# Reading a nanobody's interface with urease subunit gamma

The target is bacterial urease subunit gamma: MKLNYPESIAYISSELMEAARDGKMTVAEMMDWGTKLLTRDQVMEGVPEMIHDVQIECLFPDGNKLVTVHDPIR

The starting binder is a nanobody (VHH): QVQLVESGGGLVQAGGSLRLSCAASRRTVIIFQMAWFRQAPGKEREFVAKIRIFSGRTTYGDSVKGRFTISRDNAEYLVYLQMDSLKPEDTAVYYCAAGSSVSYGTTPEAYDYWGQGTQVTVSS

The site is largely helical. In the starting design, the binder's CDR1 lies against target Met1, Leu3, Glu7, Ala10 and Tyr11. CDR2 stretches from target Leu3, Tyr11 and Leu38 to the acidic Glu15, Glu18 and Asp22, while CDR3 meets target Ala10, Met17, Glu18 and Arg21. Numbering is sequential along each chain, with no antibody scheme applied.

All structures and binding effects here are computed, and none has been tested by experiment. Every mutation is in the binder, and each mutant is compared with the parent, meaning the best design so far.

## p.Ile30Asn and p.Ser103Gly

What is the expected affinity change for the p.Ile30Asn, p.Ser103Gly mutant?

An increase, so it becomes the parent. In CDR1, Ile30 rests on target Met1, Leu3 and Glu7, whereas Asn30 finds no lasting partner. In CDR3, Gly103 grazes target Glu18. That glutamate gains a hydrogen bond from the binder's Gly105 backbone but loses its salt bridge with binder Arg52. These exchanges do not clearly explain the gain.

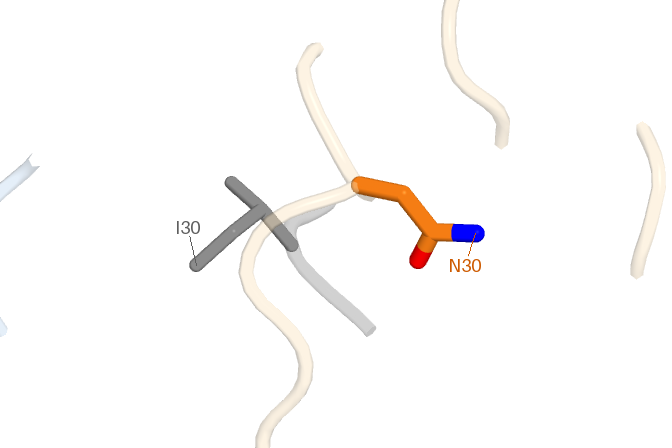
The p.Ile30Asn site, with the old binder overlaid on the new pose and no target residue near enough to draw; close-ups show old side chains gray, new ones orange and target residues blue. In every panel, a dashed line is a polar contact in that particular model; a bond that most other predictions lack is treated as absent in the text.

## p.Phe32Gly, p.Phe54Trp and p.Gly103Glu

Do p.Phe32Gly, p.Phe54Trp and p.Gly103Glu disrupt association with the target?

Yes, severely in the model, which finds no reliable complex. The parent's Phe32 covers target Ala10 and Tyr11, and Phe54 nestles among target Met1, Leu3, Tyr11 and Leu38. Glycine removes the first ring, tryptophan enlarges the second, and Glu103 puts negative charge near target Glu18. Any of these could contribute.

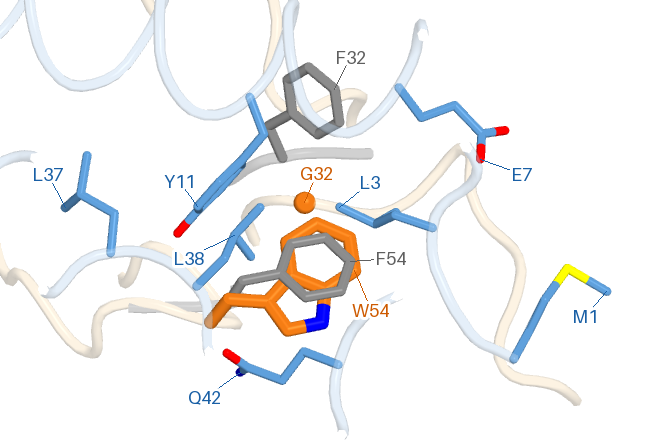
p.Phe54Trp and p.Phe32Gly near target Leu3, Tyr11 and Leu38.

## p.Arg57Ile and p.Gly105Tyr

Please excuse the basic question, but what do p.Arg57Ile and p.Gly105Tyr do to affinity?

They sharply reduce predicted affinity, leaving no credible pose. The parent's Arg57, in CDR2, forms salt bridges with target Glu15 and Asp22 and leans on target Trp33. Isoleucine has neither that charge nor that reach. Tyrosine may also crowd the spot where Gly105 bonds to target Glu18.

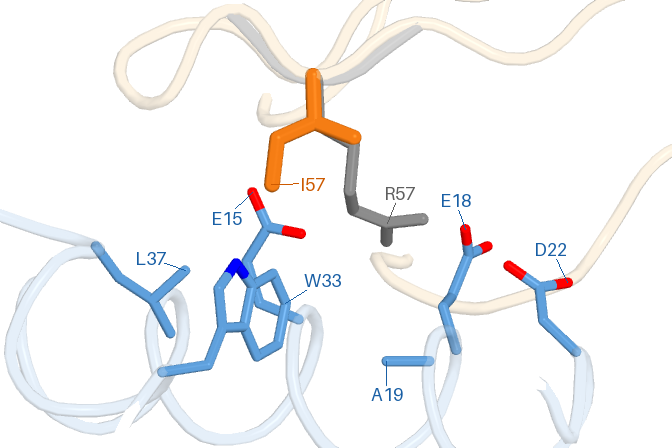
p.Arg57Ile, overlaid on the parent's pose, near target Glu15, Asp22 and Trp33.

## p.Phe54Ala and p.Ser55Arg

Could you help me understand how p.Phe54Ala and p.Ser55Arg affect recognition of the target?

Predicted recognition suffers badly, and the binder cannot be placed with confidence. Alanine removes the ring that lies on target Leu3, Tyr11 and Leu38. Next door, Ser55 hydrogen-bonds to target Tyr11 and Glu15, and arginine may be too long to do likewise.

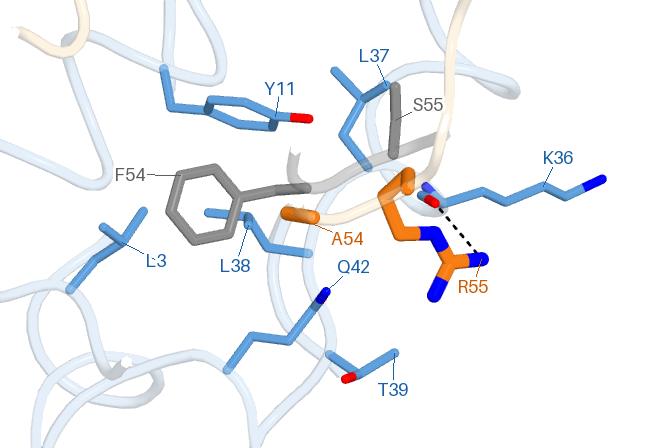
p.Phe54Ala and p.Ser55Arg near target Tyr11, Lys36, Leu37 and Leu38.

## p.Thr28Ile and p.Phe54Gly

How is affinity expected to change with p.Thr28Ile and p.Phe54Gly?

It falls steeply, with no dependable pose. Thr28, in CDR1, only brushes target Met1, so the likelier cause is again the loss of Phe54. Glycine would leave the hydrophobic patch around target Leu3 and Leu38 uncovered and could loosen CDR2.

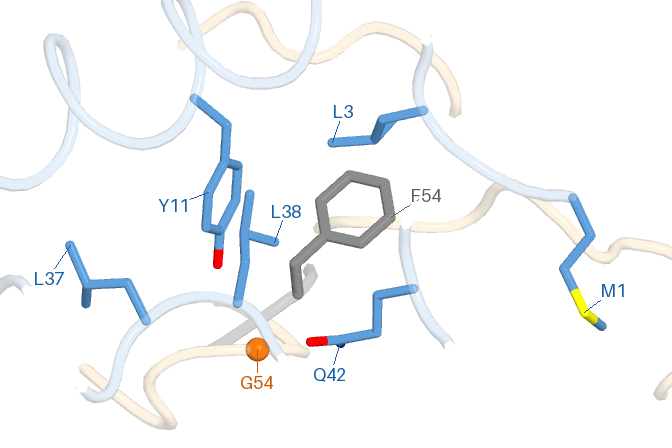
p.Phe54Gly near target Met1, Leu3, Tyr11 and Leu38.

## p.Phe32Tyr, p.Phe54Trp and p.Val102Phe

Do p.Phe32Tyr, p.Phe54Trp and p.Val102Phe disrupt the binder's association?

No, predicted association is promoted, and all three are carried forward. The parent's Val102 has no stable contact, but Phe102 spreads over target Glu7, Ala10 and Tyr11. Tyr32 keeps target Tyr11 and trades Ala10 for Leu3. Trp54 lies against target Leu3, Tyr11, Leu38 and Gln42.

Backbone hydrogen bonds from binder positions 54, 55 and 105 disappear, while Asn30 bonds to the target's Met1 backbone and Arg52 regains target Glu18. Broader aromatic coverage plausibly outweighs the losses. Trp54 is evidently acceptable, which shifts suspicion for the earlier failure toward Gly32 or Glu103.

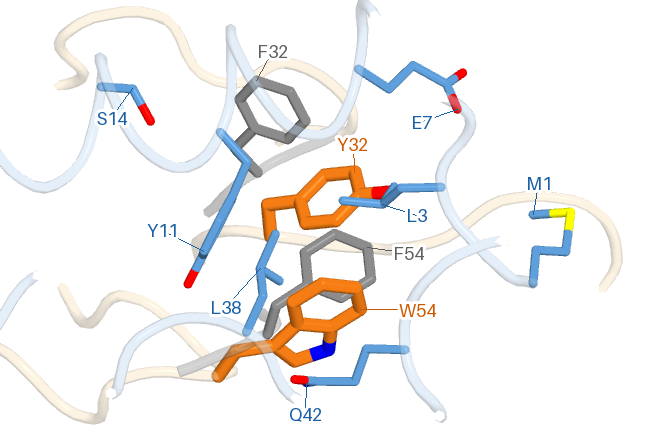
p.Phe54Trp and p.Phe32Tyr near target Leu3, Tyr11, Leu38 and Gln42.

## p.Phe102Tyr and p.Tyr104Pro

What do p.Phe102Tyr and p.Tyr104Pro do to affinity for the target?

They reduce it greatly in the prediction, and no convincing complex emerges. Tyr102 adds a hydroxyl to the ring that sits on target Glu7, Ala10 and Tyr11, where it may be hard to bury. Proline removes the ring touching target Glu18 and Arg21, and may distort the CDR3 backbone.

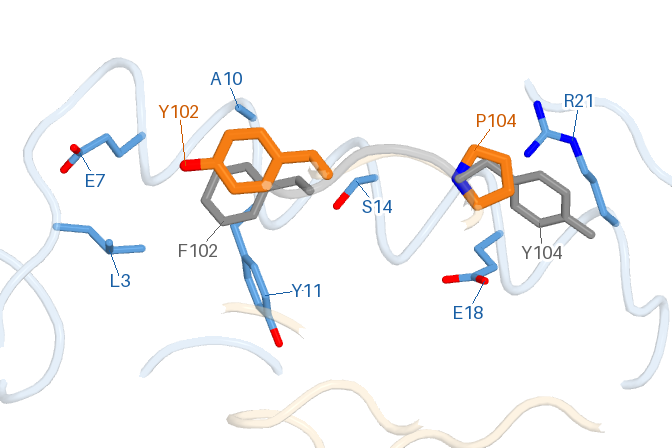
p.Phe102Tyr and p.Tyr104Pro near target Ala10, Tyr11, Glu18 and Arg21.

## p.Phe102Ile and p.Gly105Pro

I wonder how p.Phe102Ile and p.Gly105Pro affect recognition of the target.

Modelled recognition suffers. Ile102 retains target Glu7, Ala10 and Tyr11 and adds a backbone hydrogen bond to target Ser14. Pro105, however, loses glycine's light touch on target Glu18. Binder Arg52 also lets go of that glutamate, and Tyr104 leaves target Arg21. A stiffer CDR3 may be responsible, though the smaller side chain at 102 could matter too.

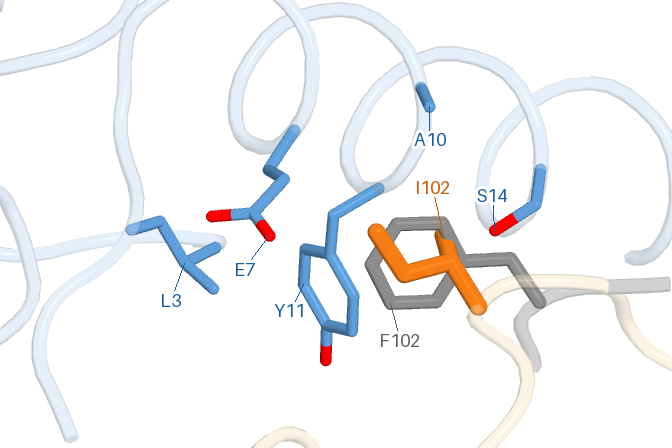
p.Phe102Ile near target Glu7, Ala10, Tyr11 and Ser14.

## p.Arg57Tyr and p.Tyr104Gly

What affinity change is expected for the p.Arg57Tyr, p.Tyr104Gly mutant?

An increase, making this the new parent. Tyr57 replaces arginine's salt bridge to target Asp22 with a hydrogen bond, keeps target Ala19 and Trp33, and extends to Met25. A ring with a polar tip seems suited to this hydrophobic patch with an acidic edge. Gly104 gives up target Arg21 and only skims Glu18, so the ring at 104 appears dispensable here.

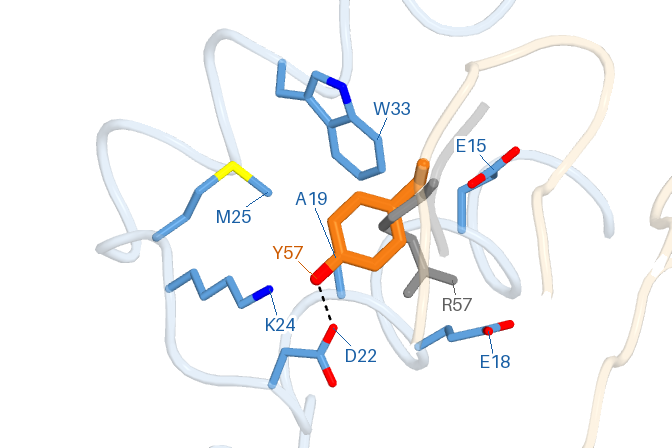
p.Arg57Tyr near target Ala19, Asp22, Met25 and Trp33.

## p.Arg52Lys and p.Thr58Asp

Do p.Arg52Lys and p.Thr58Asp disrupt association with the target?

Yes, predicted association weakens. Lys52 keeps the salt bridge to target Glu18 but loses the one to Glu15 and the hydrogen bond to Ser14. Arginine's broad guanidinium group probably spans these partners better than a single amine. Nearby in CDR2, Thr58 grazes target Asp22, whereas Asp58 grazes target Lys24 and brings negative charge to an acidic neighbourhood.

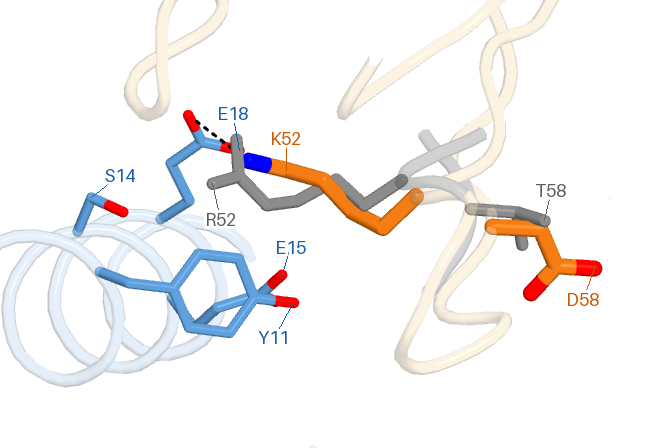
p.Arg52Lys and p.Thr58Asp, with target Ser14, Glu15 and Glu18.

## p.Asn30Ser, p.Ser55Leu and p.Thr59Tyr

What happens to affinity with p.Asn30Ser, p.Ser55Leu and p.Thr59Tyr?

Predicted affinity drops sharply, and the pose becomes uncertain. Leucine cannot supply Ser55's hydrogen bond to target Glu15. Serine may be too short to reach the target's Met1 backbone as Asn30 does, and tyrosine adds bulk where Thr59 just meets target Glu18 and Asp22. Their effects cannot be separated.

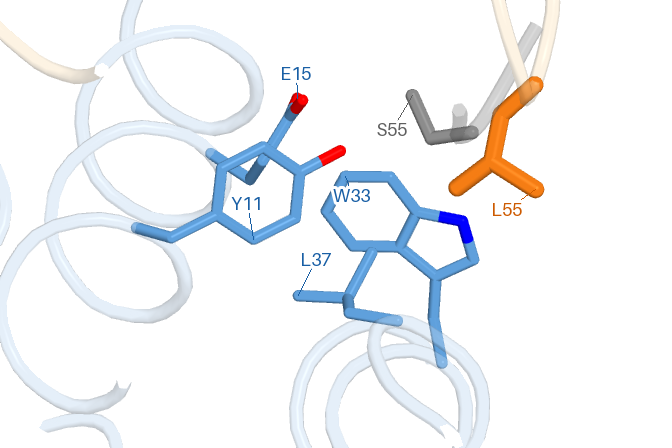
p.Ser55Leu near target Tyr11, Glu15, Trp33 and Leu37.

## p.Lys50Gly, p.Arg52Asp and p.Ser55Tyr

Could you explain the effect of p.Lys50Gly, p.Arg52Asp and p.Ser55Tyr on recognition?

Modelled recognition suffers severely, with no trustworthy pose. The parent's Lys50 pairs with target Glu18, and Arg52 with Glu15 and Glu18. Deleting one positive charge and reversing the other probably turns attraction into repulsion. Tyr55 may also be too large to preserve serine's bond to target Glu15.

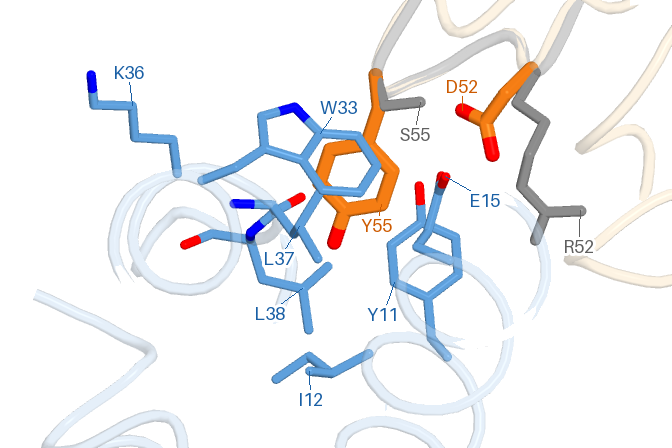
p.Ser55Tyr and p.Arg52Asp, overlaid on the parent's pose, near target Tyr11, Glu15 and Trp33.

## p.Ser55Leu, p.Tyr57Asn and p.Gly103Leu

What is the expected affinity change with p.Ser55Leu, p.Tyr57Asn and p.Gly103Leu?

A large decrease, and the model settles on no complex. Leu55 again removes a hydrogen-bond donor for target Glu15. Asparagine is probably too small to replace Tyr57 across target Ala19, Met25 and Trp33, while Leu103 adds bulk where glycine skims target Ser14.

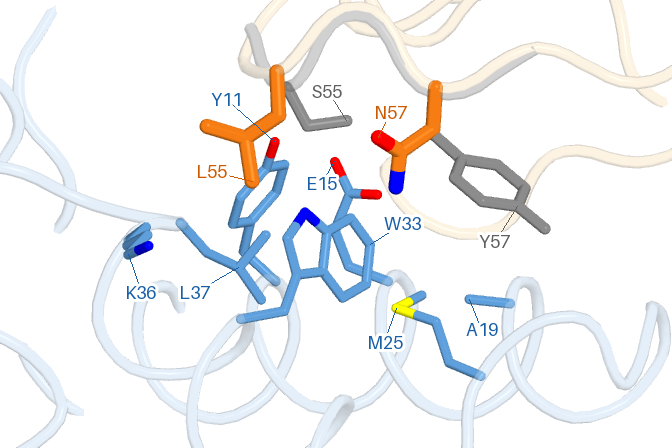
p.Tyr57Asn and p.Ser55Leu, overlaid on the parent's pose, near target Glu15, Met25 and Trp33.

## p.Asn30Ile and p.Phe102Asn

Is association disrupted by p.Asn30Ile and p.Phe102Asn?

Yes, it is predicted to weaken. Ile30 still touches target Met1 but forfeits the hydrogen bond to its backbone. Asn102 keeps target Ala10 and Tyr11 and bonds to the backbone of Glu7 and Tyr11, yet loses phenylalanine's packing against Leu3 and Glu7. Binder Arg52 also releases target Ser14. The new hydrogen bonds apparently do not repay these losses.

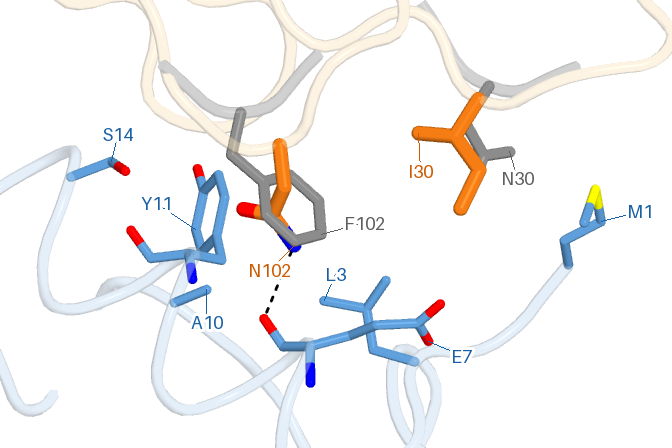
p.Phe102Asn and p.Asn30Ile near target Met1, Leu3, Glu7 and Tyr11.

## p.Thr28Arg, p.Ser55His and p.Thr58Ala

Forgive the simple question, but what do p.Thr28Arg, p.Ser55His and p.Thr58Ala do to affinity?

They raise predicted affinity, and the mutant becomes the parent. His55 keeps serine's hydrogen bond to target Glu15, adds one to Tyr11, and rests against Trp33 and Leu37. Arg28 only brushes target Met1, as Ala58 does Asp22 and Lys24. Binder Arg52 gains packing against target Glu18 but loses Ser14. Histidine's compact polar ring is the likeliest contributor, although it is not tested alone.

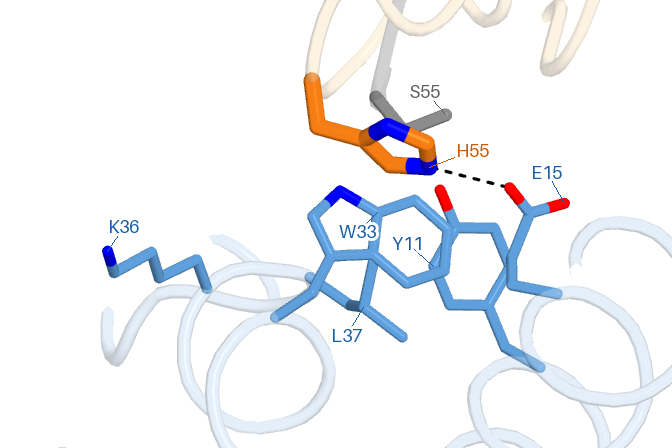
p.Ser55His near target Tyr11, Glu15, Trp33 and Leu37.

## p.Asn30Leu, p.Ala58Pro and p.Gly105Leu

How do p.Asn30Leu, p.Ala58Pro and p.Gly105Leu affect recognition of the target?

Predicted recognition suffers greatly, although a pose survives. Leu30 touches target Met1 without asparagine's hydrogen bond, Pro58 grazes only target Asp22, and Leu105 loses touch with target Glu18. Binder Phe102 shifts from target Leu3 and Glu7 toward Ser14, suggesting that CDR3 is displaced. These modest changes only partly explain so large a drop.

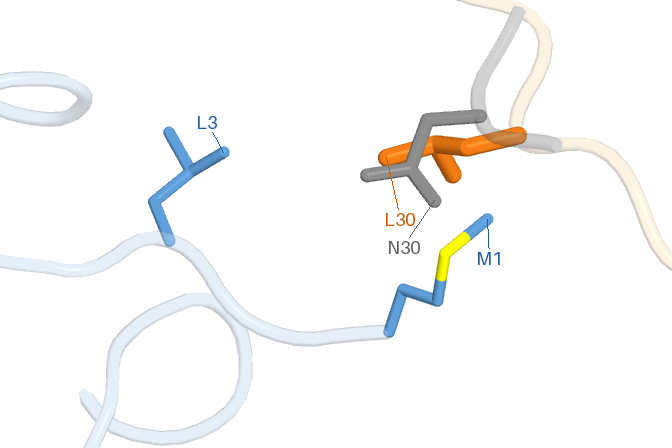
p.Asn30Leu near target Met1 and Leu3.

## p.Asn30Ile, p.Trp54Phe and p.His55Ser

What affinity change is expected from p.Asn30Ile, p.Trp54Phe and p.His55Ser?

A large decrease, with no reliable complex. Ile30 cannot make asparagine's bond to target Met1, Phe54 offers less surface to target Leu3, Leu38 and Gln42, and serine lacks histidine's ring against target Trp33 and Leu37. Yet all three are the starting residues, so their suitability appears to depend on the mutations accumulated around them.

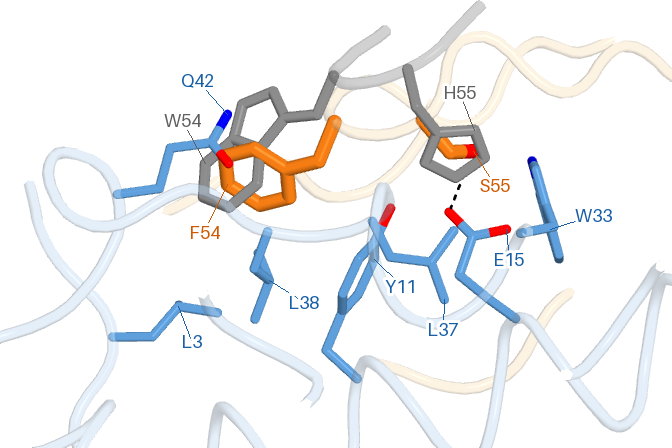
p.Trp54Phe and p.His55Ser near target Leu3, Tyr11, Trp33 and Leu38.

## The resulting design

Which design comes out best overall?

It is the parent that emerges from p.Thr28Arg, p.Ser55His and p.Thr58Ala. It also carries p.Ile30Asn, p.Phe32Tyr, p.Phe54Trp, p.Arg57Tyr, p.Val102Phe, p.Ser103Gly and p.Tyr104Gly. Its interface is confidently modelled, and it is predicted to bind far better than the starting nanobody.

Its sequence is: QVQLVESGGGLVQAGGSLRLSCAASRRRVNIYQMAWFRQAPGKEREFVAKIRIWHGYATYGDSVKGRFTISRDNAEYLVYLQMDSLKPEDTAVYYCAAGSSFGGGTTPEAYDYWGQGTQVTVSS

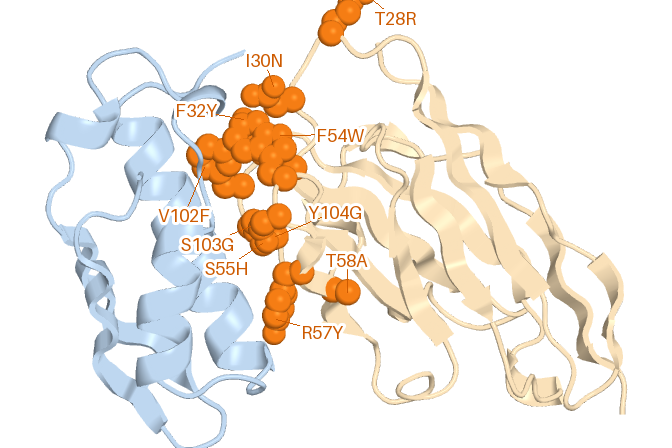
The whole final complex, with the target pale blue, the binder pale orange and side chains that differ from the start as orange spheres.

## What the target wants

What should a binder offer this surface?

The predictions favor aromatic coverage around a positively charged centre, though every mutant combines changes, so individual preferences are inferences. Binder Tyr32, Trp54 and Phe102 cover the region around target Leu3, Tyr11 and Leu38. Lys50 and Arg52 complement target Glu18 and Glu15. Rings that also hydrogen-bond suit the mixed surfaces: His55 between target Tyr11, Glu15, Trp33 and Leu37, and Tyr57 across target Ala19, Asp22, Met25 and Trp33. At the edge, Asn30 bonds to the target's Met1 backbone.

The predictions disfavor stripping the rings from binder positions 32, 54, 57 or 102, removing or reversing the charges at 50 and 52, and placing leucine, arginine or tyrosine at 55. In CDR3 they favor glycines at 103 to 105, and argue against proline at 104 or 105 and larger side chains at 103 or 105.